The binder covers a patch of a phospholipase/carboxylesterase/thioesterase domain-containing protein from Alphaproteobacteria. One target helix presents methionine and phenylalanine beside a row of glutamines, while neighboring loops and another helical segment add prolines, an asparagine and exposed backbone.

Target sequence: MATTILTGPRRAPTSGQSPKGLVVSLHGYGSNGDDLISLAPYWDRLLPDVQFSSPNAPTQVPSFGAMYQWFAIESMDPVHLAKGAKEAAPLLEAFLEAEMARFNVTKAQTALVGFSQGTMMALQVGLASKEAYAGILGFSGALVGNPDLASKPPVLLVHGDQDDVVPLAASQMAQQFLSQAGLDARLHVSPRAAHTIAMDGLQLGGAFLARVLKGA

Starting minibinder, 66 residues: GLEEIAAEFLRRARKVGSDDALDALFAETFRDFSRKHGLEELSDLYALLFTAAMKAHAEDKARERQ

The predicted pose of the binder on its target:
């Protein structure tokens, strides 16, 4: 049983109404929830009734203040990354359950957004859920390990073609596998972008979230 | 079995020179397998092929630095 509930910044619906949807944004290694909550203003007009929550990952990275990791990265070996994502998954699951209860929304009203390591977490937790989340938006990440496909949420992957941290091939292979497994999985390649969220991907991400959350 | 498919994929992956070519090889290998097998076997194959692809990619990047 999880005993620790992650914390982090939140942004209430700009409509001032009770949330009709929830977006949980998951940051990458050596980042924090403040970095990812900063995406929410770009999506406000599309998602006026949506709660945004960006938890800090469970483990602080030494030497740099409020910077966090979901799991340690000792190598880019996919087996190592998969083990880390699986070990961190219960803490994210506990946060998601608490957050949905806090805002009185269901998994069908909740979308997961990730960047880099956060995308690995979004896919690990989102695909393994027996009840489908509204959608998964993954920036610059990978599907690591042997995927446990317990549901078929819509997935949008976004990746720069010059990413030198996580290769574009990681998102390409994830999209191919998920599509063959029967999911509605799409990939947008941001031209000339490195390991970052480019404006084109951010805008397409917003449109995706509006579609899967039905304009909430 | 799956290990033999993954070994052949790695051998071919080391010969491609771009992410697009690696993706095309992955799609070909995966499509051929999916015609004959169920979802659980696809997940197992995915894990092996992804590991092989990342290995081939890392080797290619190491050569580009020279």
């Amino acid at each position: 049983m999880a005993t620790t509930i992650l914390t982090g910044p939140r942004r209430a619906p700009t409509s001032g109404q009770s949330p009709k949807g929830l977006v949980v944004s998951l940051h990458g290694y050596g980042s924090n929830g403040d970095d990812l909550i900063s995406l929410a203003p770009y999506w406000d007009r599309l998602l006026p009734d949506v709660q945004f929550s960006s938890p800090n990952a469970p483990t602080q990275v030494p030497s740099f203040g409020a910077m966090y990791q979901w799991f340690a990265i000792e190598s880019m070996d996919p087996v190592h990354l998969a083990k880390g994502a699986k070990e961190a998954a219960p803490l994210l699951e506990a946060f998601l359950e608490a957050e949905m209860a806090r805002f009185n929304v269901t998994k069908a009203q909740t979308a997961l957004v990730g960047f880099s390591q956060g995308t690995m977490m979004a896919l690990q937790v989102g695909l393994a859920s027996k009840e489908a989340y509204a959608g998964i938006l993954g920036f610059s990440g990978a599907l690591v390990g042997n995927p446990d496909l317990a549901s078929k949420p819509p997935v949008l992957l976004v990746h720069g073609d010059q990413d030198d941290v996580v290769p574009l091939a990681a998102s390409q292979m994830a999209q191919q596998f998920l599509s063959q497994a029967g999911l509605d999985a799409r990939l947008h390649v941001s031209p000339r972008a490195a390991h970052t969220i480019a404006m084109d991907g951010l805008q397409l991400g917003g449109a995706f979230l509006a579609r899967v959350l039905k304009g909430a | 079995g799956l290990e033999e498919i993954a070994a052949e994929f790695l051998r071919r992956a080391r010969k491609v020179g771009s992410d697009d070519a690696l993706d095309a090889l992955f799609a070909e290998t995966f499509r051929d397998f999916s015609r004959k097998h169920g979802l659980e076997e696809l997940s197992d194959l995915y894990a092996l092929l992804f590991t092989a692809a990342m290995k081939a990619h890392a080797e290619d990047k190491a050569r580009e630095r020279q």

The binder's second helix lies along target Gln172 to Gln180. Its third helix shares target Met173 and Phe177 with the second, and also reaches Pro78 and the loop from Leu143 to Pro147. All structures and binding outcomes here come from computation, not experiment. Each round makes one edit to the working design, the best variant so far, and is judged against it.

## Round 1: Tyr46Ser

Q: Can a small hydroxyl side chain stand in for tyrosine on the binder's third helix?

A: Tyr46Ser ranks far lower and is dropped. The tyrosine hydrogen-bonds to the backbone of target Leu143 and nestles against Leu143, Pro147, Met173 and Phe177. With serine, the binder cannot be placed reliably. Serine probably lacks both the reach to make that bond and the bulk to cover those nonpolar neighbors.

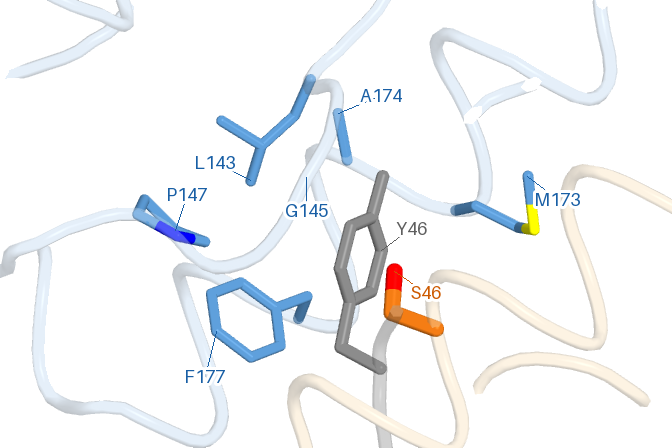
Tyr46Ser, with the old side chain gray, the new one orange, and target residues including Leu143, Pro147, Met173 and Phe177 blue. Each close-up shows one of several predicted models, with close polar atoms joined by dashes; the text goes by what most predictions agree on, which may be fewer bonds.

## Round 2: Tyr46Ile

Q: What about a hydrophobic side chain at the same position?

A: Tyr46Ile also scores far below the working design, with no dependable bound structure. Isoleucine has neither a flat ring nor a group that can bond to target Leu143, so being nonpolar is apparently not enough. Tyrosine stays.

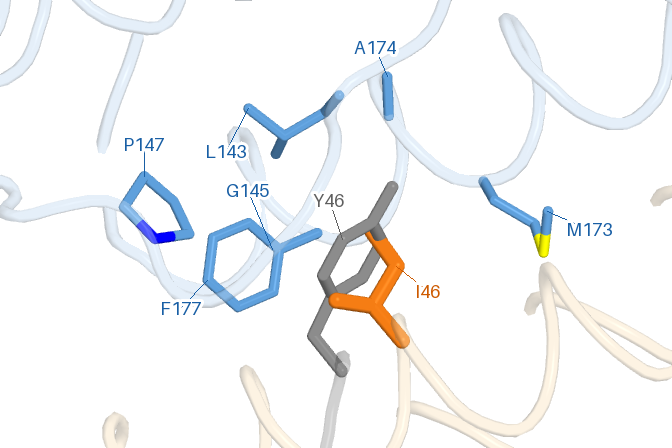
Tyr46Ile beside target Leu143, Pro147, Met173 and Phe177.

## Round 3: Phe30Asp

Q: How does a negative charge fare on the second helix, opposite target Phe177?

A: Phe30Asp is predicted to destabilize the complex greatly and is discarded. Phenylalanine rests against target Phe177 and Gln180, whereas the aspartate variant has no trustworthy docking arrangement. A likely cost is stripping water from a carboxylate beside an aromatic ring.

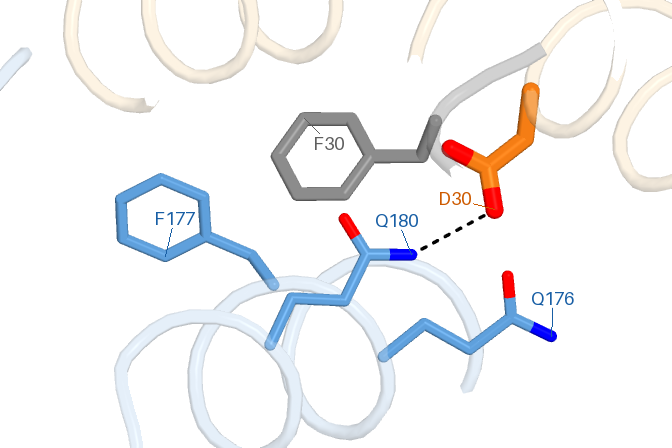
Phe30Asp with target Gln176, Phe177 and Gln180.

## Round 4: Phe50Val

Q: What happens when a phenylalanine on the third helix shrinks to valine?

A: Phe50Val ranks lower, so phenylalanine remains. The ring spans target Pro78, Ala170 and Met173. Valine still meets Pro78 and Met173 but loses Ala170, which suggests that it leaves this nonpolar space partly unfilled.

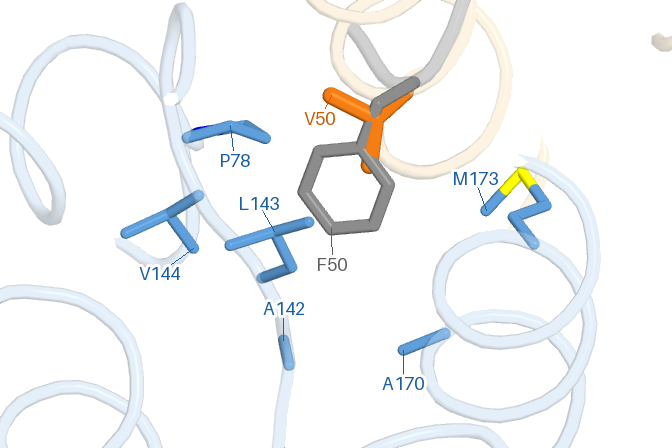
Phe50Val among target residues including Pro78, Ala170 and Met173.

## Round 5: Phe30Leu

Q: Does binder position 30 need an aromatic ring?

A: Phe30Leu ranks higher and becomes the working design. Leucine keeps the contacts with target Phe177 and Gln180. Nearby, binder Asp23 and Ala27 now touch target Gln176, and Gln180 trades its hydrogen bond with binder Ser34 for one with the Ala27 backbone. The smaller hydrophobe may let the two helices settle together more comfortably.

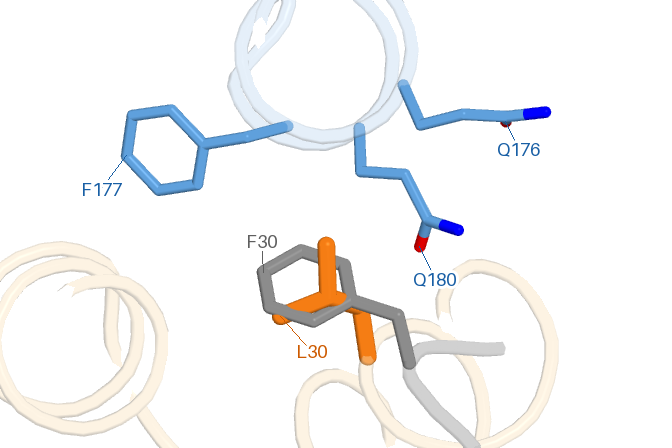
Phe30Leu facing target Gln176, Phe177 and Gln180.

## Round 6: Leu30Gln

Q: Can a neutral, polar side chain of similar size do leucine's job?

A: Leu30Gln scores below the working design, and leucine is retained. Glutamine touches target Phe177 but not Gln180, which also loses its bond to the binder's Ala27 backbone. A new contact between binder Phe26 and target Phe177 does not compensate. Together with the aspartate result, this points to a preference for nonpolar chemistry here.

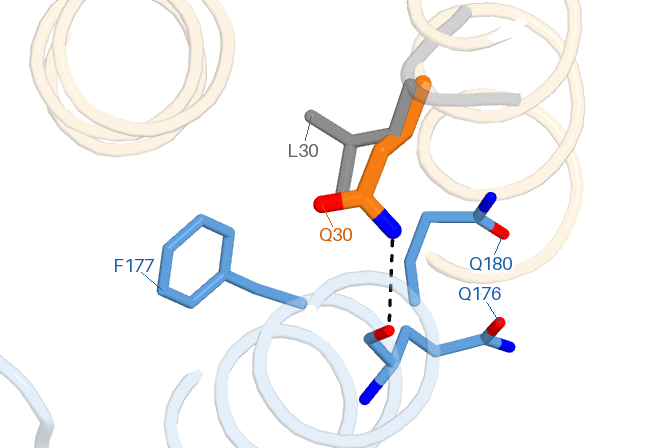
Leu30Gln next to target Gln176, Phe177 and Gln180.

## Round 7: Ser34Ile

Q: Farther along the second helix, what follows from exchanging serine for isoleucine?

A: Ser34Ile is predicted to stabilize the complex and is carried forward. Serine by now only grazes target Gln180, while isoleucine packs against it. Binder Leu42 shifts from target Gln180 to Ala181, binder Ser43 gains target Asn146, and binder Leu39 eases away from target Leu149 and Ala181. With serine's hydrogen bond already gone, a larger nonpolar surface probably makes better use of the position.

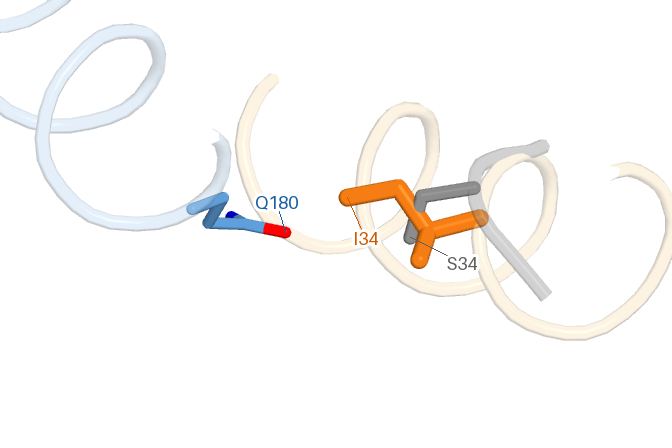
Ser34Ile alongside target Gln180.

## Round 8: Ala21Asp

Q: Does adding a charge early in the second helix matter?

A: Ala21Asp ranks about the same and is not adopted. Neither side chain makes lasting contact with the target, so the carboxylate presumably stays in water, unlike one at binder position 30.

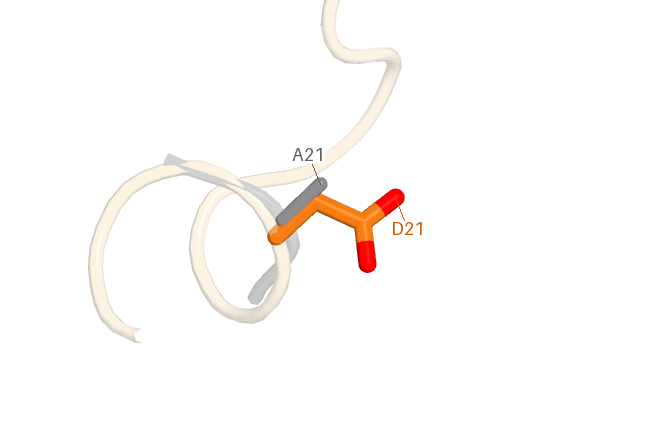
Ala21Asp, with no target residue near enough to be drawn.

## Round 9: Leu39Lys

Q: What does lysine do in the loop between the binder's second and third helices?

A: Leu39Lys scores level with the working design, which keeps leucine. Leucine only brushes target Gln180 and Ala181, whereas lysine hydrogen-bonds to the Gln180 backbone. However, the backbones of binder Ala27 and Arg31 lose their bonds to that same glutamine, so gain and loss may cancel.

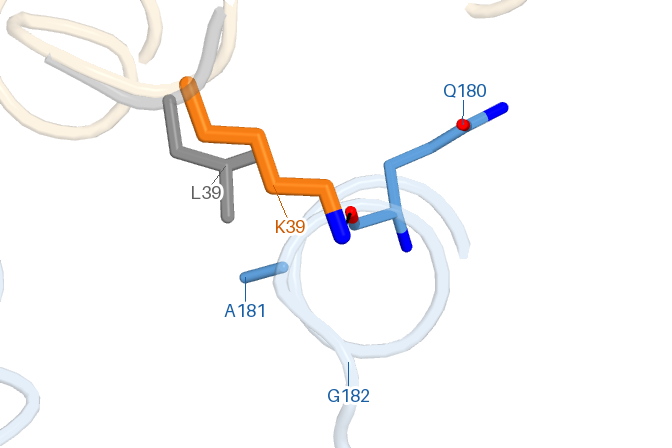
Leu39Lys near target Gln180, Ala181 and Gly182.

## Round 10: Tyr46Ala

Q: With Leu30 and Ile34 in place, can the binder manage with alanine at position 46?

A: Tyr46Ala ranks far lower and is rejected. No reliable complex emerges. Alanine suits a helix, but a methyl group can neither bond to the target's Leu143 backbone nor stretch from Pro147 to Phe177. The second-helix edits evidently cannot cover that loss.

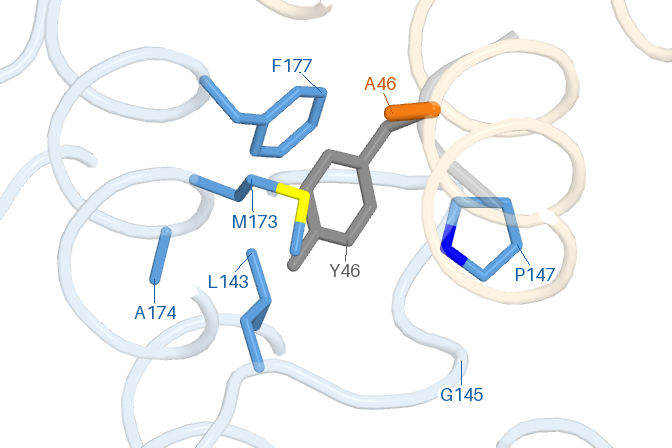
Tyr46Ala with target Leu143, Pro147, Met173 and Phe177.

## Round 11: Thr51Val

Q: What if a hydroxyl on the third helix becomes a methyl group?

A: Thr51Val leaves the ranking essentially unchanged, and threonine stays. Threonine skims target Pro78 and Val79, and the similarly shaped valine sits more fully against Pro78. That contact may be too peripheral to matter.

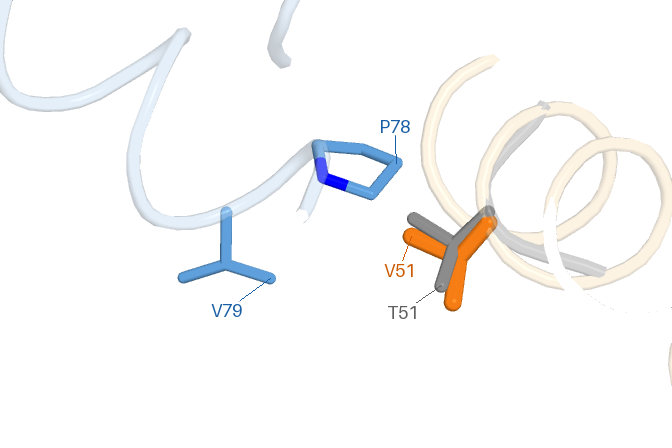
Thr51Val beside target Pro78 and Val79.

## Round 12: Tyr46Trp

Q: How does a larger ring that also donates a hydrogen bond compare with tyrosine?

A: Tyr46Trp scores below the working design and is set aside. Tryptophan retains tyrosine's contacts, adding a bond to the target's Gly145 backbone and packing against Ala174. Yet binder Ala27 leaves target Gln176, and the binder's Ala27 and Arg31 backbones lose their bonds to target Gln180. The bulkier ring may fit locally at the price of displacing the second helix.

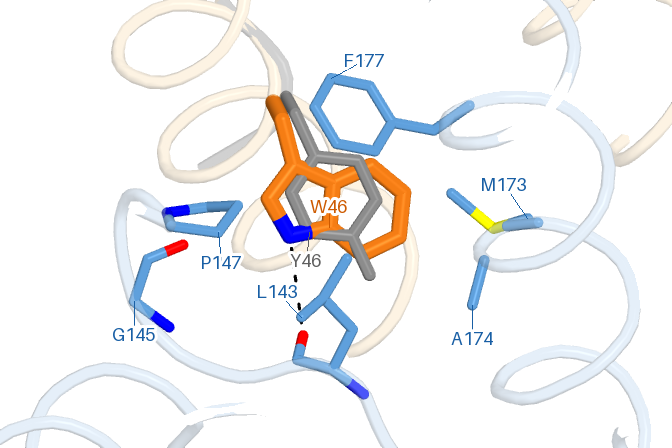
Tyr46Trp amid target Leu143, Gly145, Pro147, Met173, Ala174 and Phe177.

## Round 13: Lys61Arg

Q: Does the kind of positive side chain matter near the end of the third helix?

A: Lys61Arg ranks on a par with the working design and is not kept. Lysine has no consistent target partner, and arginine only just reaches target Asp164. Such a glancing approach between opposite charges is probably worth little in water.

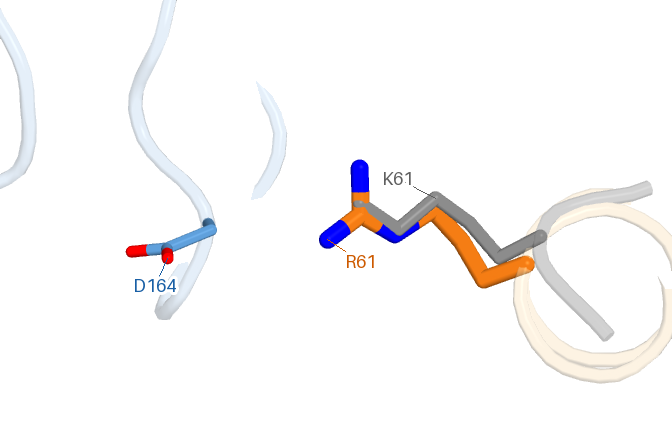
Lys61Arg and target Asp164.

## Round 14: Ala47Gln

Q: What comes of placing a longer, polar side chain against the target's loop?

A: Ala47Gln scores about the same, so alanine remains. Both residues lie against target Gly145 and Asn146 from the third helix. There seems to be room for glutamine, but its amide finds no new hydrogen bond.

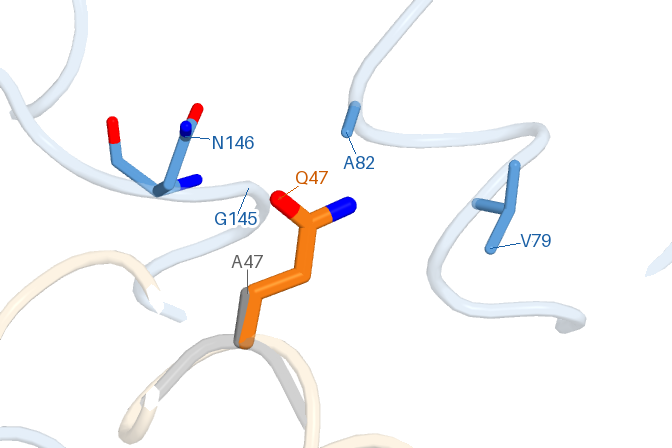
Ala47Gln with target Val79, Ala82, Gly145 and Asn146.

## Round 15: Phe26Asn

Q: How much changes when a contacting ring on the second helix becomes a small amide?

A: Phe26Asn is predicted to leave the complex about as stable as before, and is not adopted. Phenylalanine touches target Met173 and Gln176, asparagine only Met173. Meanwhile binder Phe50 gains target Ala142, and binder Met54 loses target Ala169. The contacts do not clearly explain why so large a chemical change is tolerated.

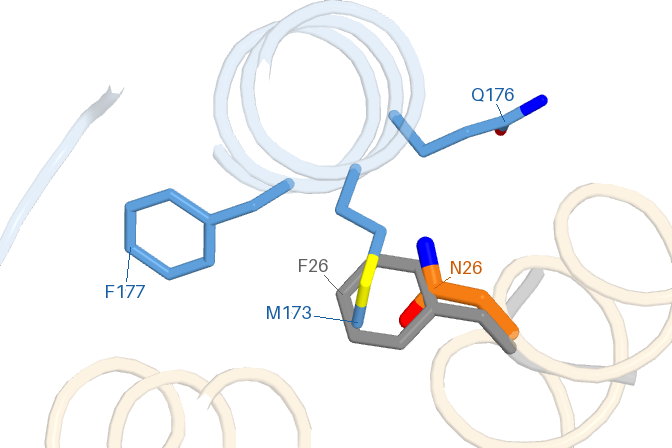
Phe26Asn opposite target Met173, Gln176 and Phe177.

## Round 16: Asp23Val

Q: Which suits the second helix opposite target Gln172, aspartate or valine?

A: Asp23Val scores above the working design and replaces it. Aspartate leans on target Gln172, and valine keeps that contact while adding Ala169 and Met173. Binder Tyr46 gives up target Met173, and binder Met54 gives up target Ala169. The net gain plausibly comes from covering these nonpolar groups with a hydrophobe and removing a charge beside them.

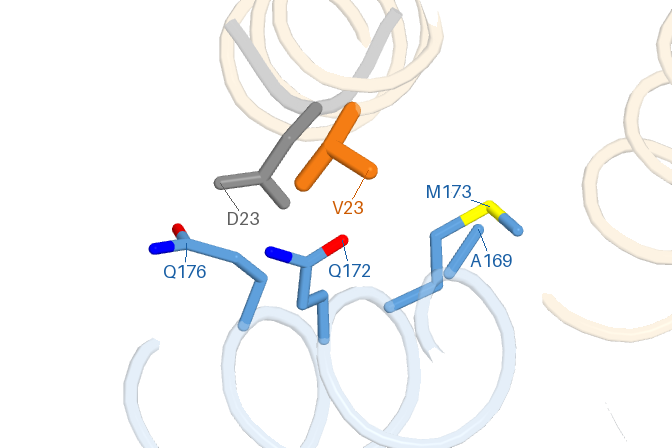
Asp23Val with target Ala169, Gln172, Met173 and Gln176.

## Round 17: Ala27Arg

Q: One helical turn along, what does a long, charged side chain do?

A: Ala27Arg ranks about equally, and alanine stays. Either residue contacts target Gln176 and bonds to Gln180 through its own backbone, which needs no particular side chain. Arginine adds no partner, and binder Val23 loses target Met173 at no evident cost.

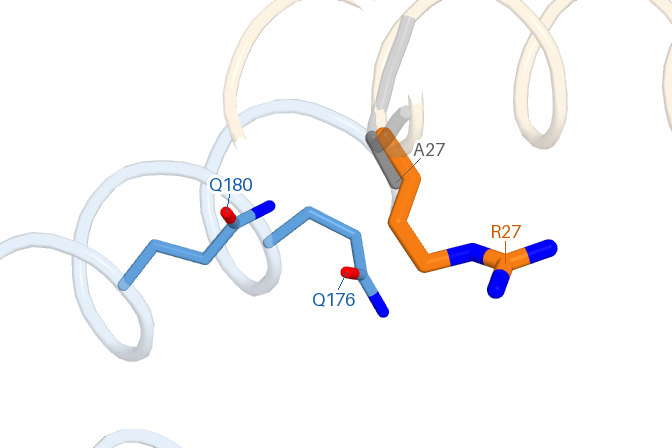
Ala27Arg near target Gln176 and Gln180.

## Round 18: Phe26Met

Q: How does a flexible hydrophobe compare with the ring at binder position 26?

A: Phe26Met scores much the same and is not carried forward. Methionine keeps target Met173 but loses Gln176. Binder Asp19 picks up target Ala169, while binder Leu22 and Met54 pick up target Met173. As with asparagine, the result suggests that this position is permissive.

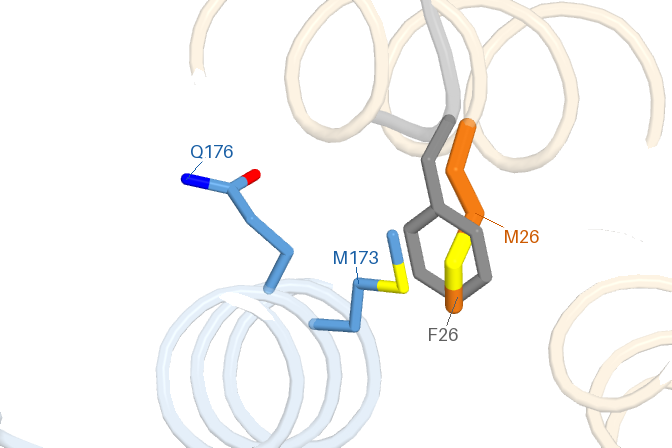
Phe26Met beside target Met173 and Gln176.

## What this target wants

The best design overall combines Asp23Val, Phe30Leu and Ser34Ile. It ranks far higher than the start, and its interface is predicted with confidence.

Final sequence: GLEEIAAEFLRRARKVGSDDALVALFAETLRDFIRKHGLEELSDLYALLFTAAMKAHAEDKARERQ

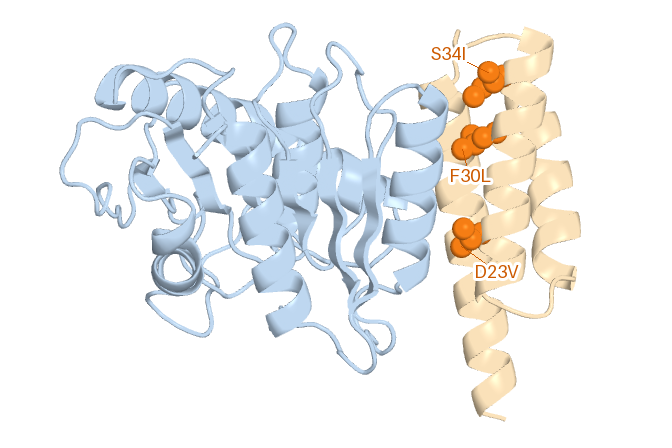
The final complex, with the target pale blue, the binder pale orange, and side chains that differ from the start as orange spheres.

On the binder's third helix, the predictions favor tyrosine at position 46, bonding to the target's Leu143 backbone and lying against Phe177. They also prefer phenylalanine to valine at position 50, across target Pro78, Ala170 and Met173. Binder Ser43 and Asp44 add hydrogen bonds to the target's Pro147 backbone and Asn146, though no round tests them.

On the second helix, the predictions favor aliphatic side chains of modest size: valine at 23 by target Ala169 and Met173, leucine at 30 against Phe177, and isoleucine at 34 against Gln180. The edits tried at binder positions 21, 26, 27, 39, 47, 51 and 61 make little difference.

The computed rankings argue against removing or enlarging the ring at 46, shrinking 50, or putting a polar residue at 30, especially an acidic one. They also show that added local contacts need not raise a design's rank, so each edit is best judged by what happens across both contacting helices.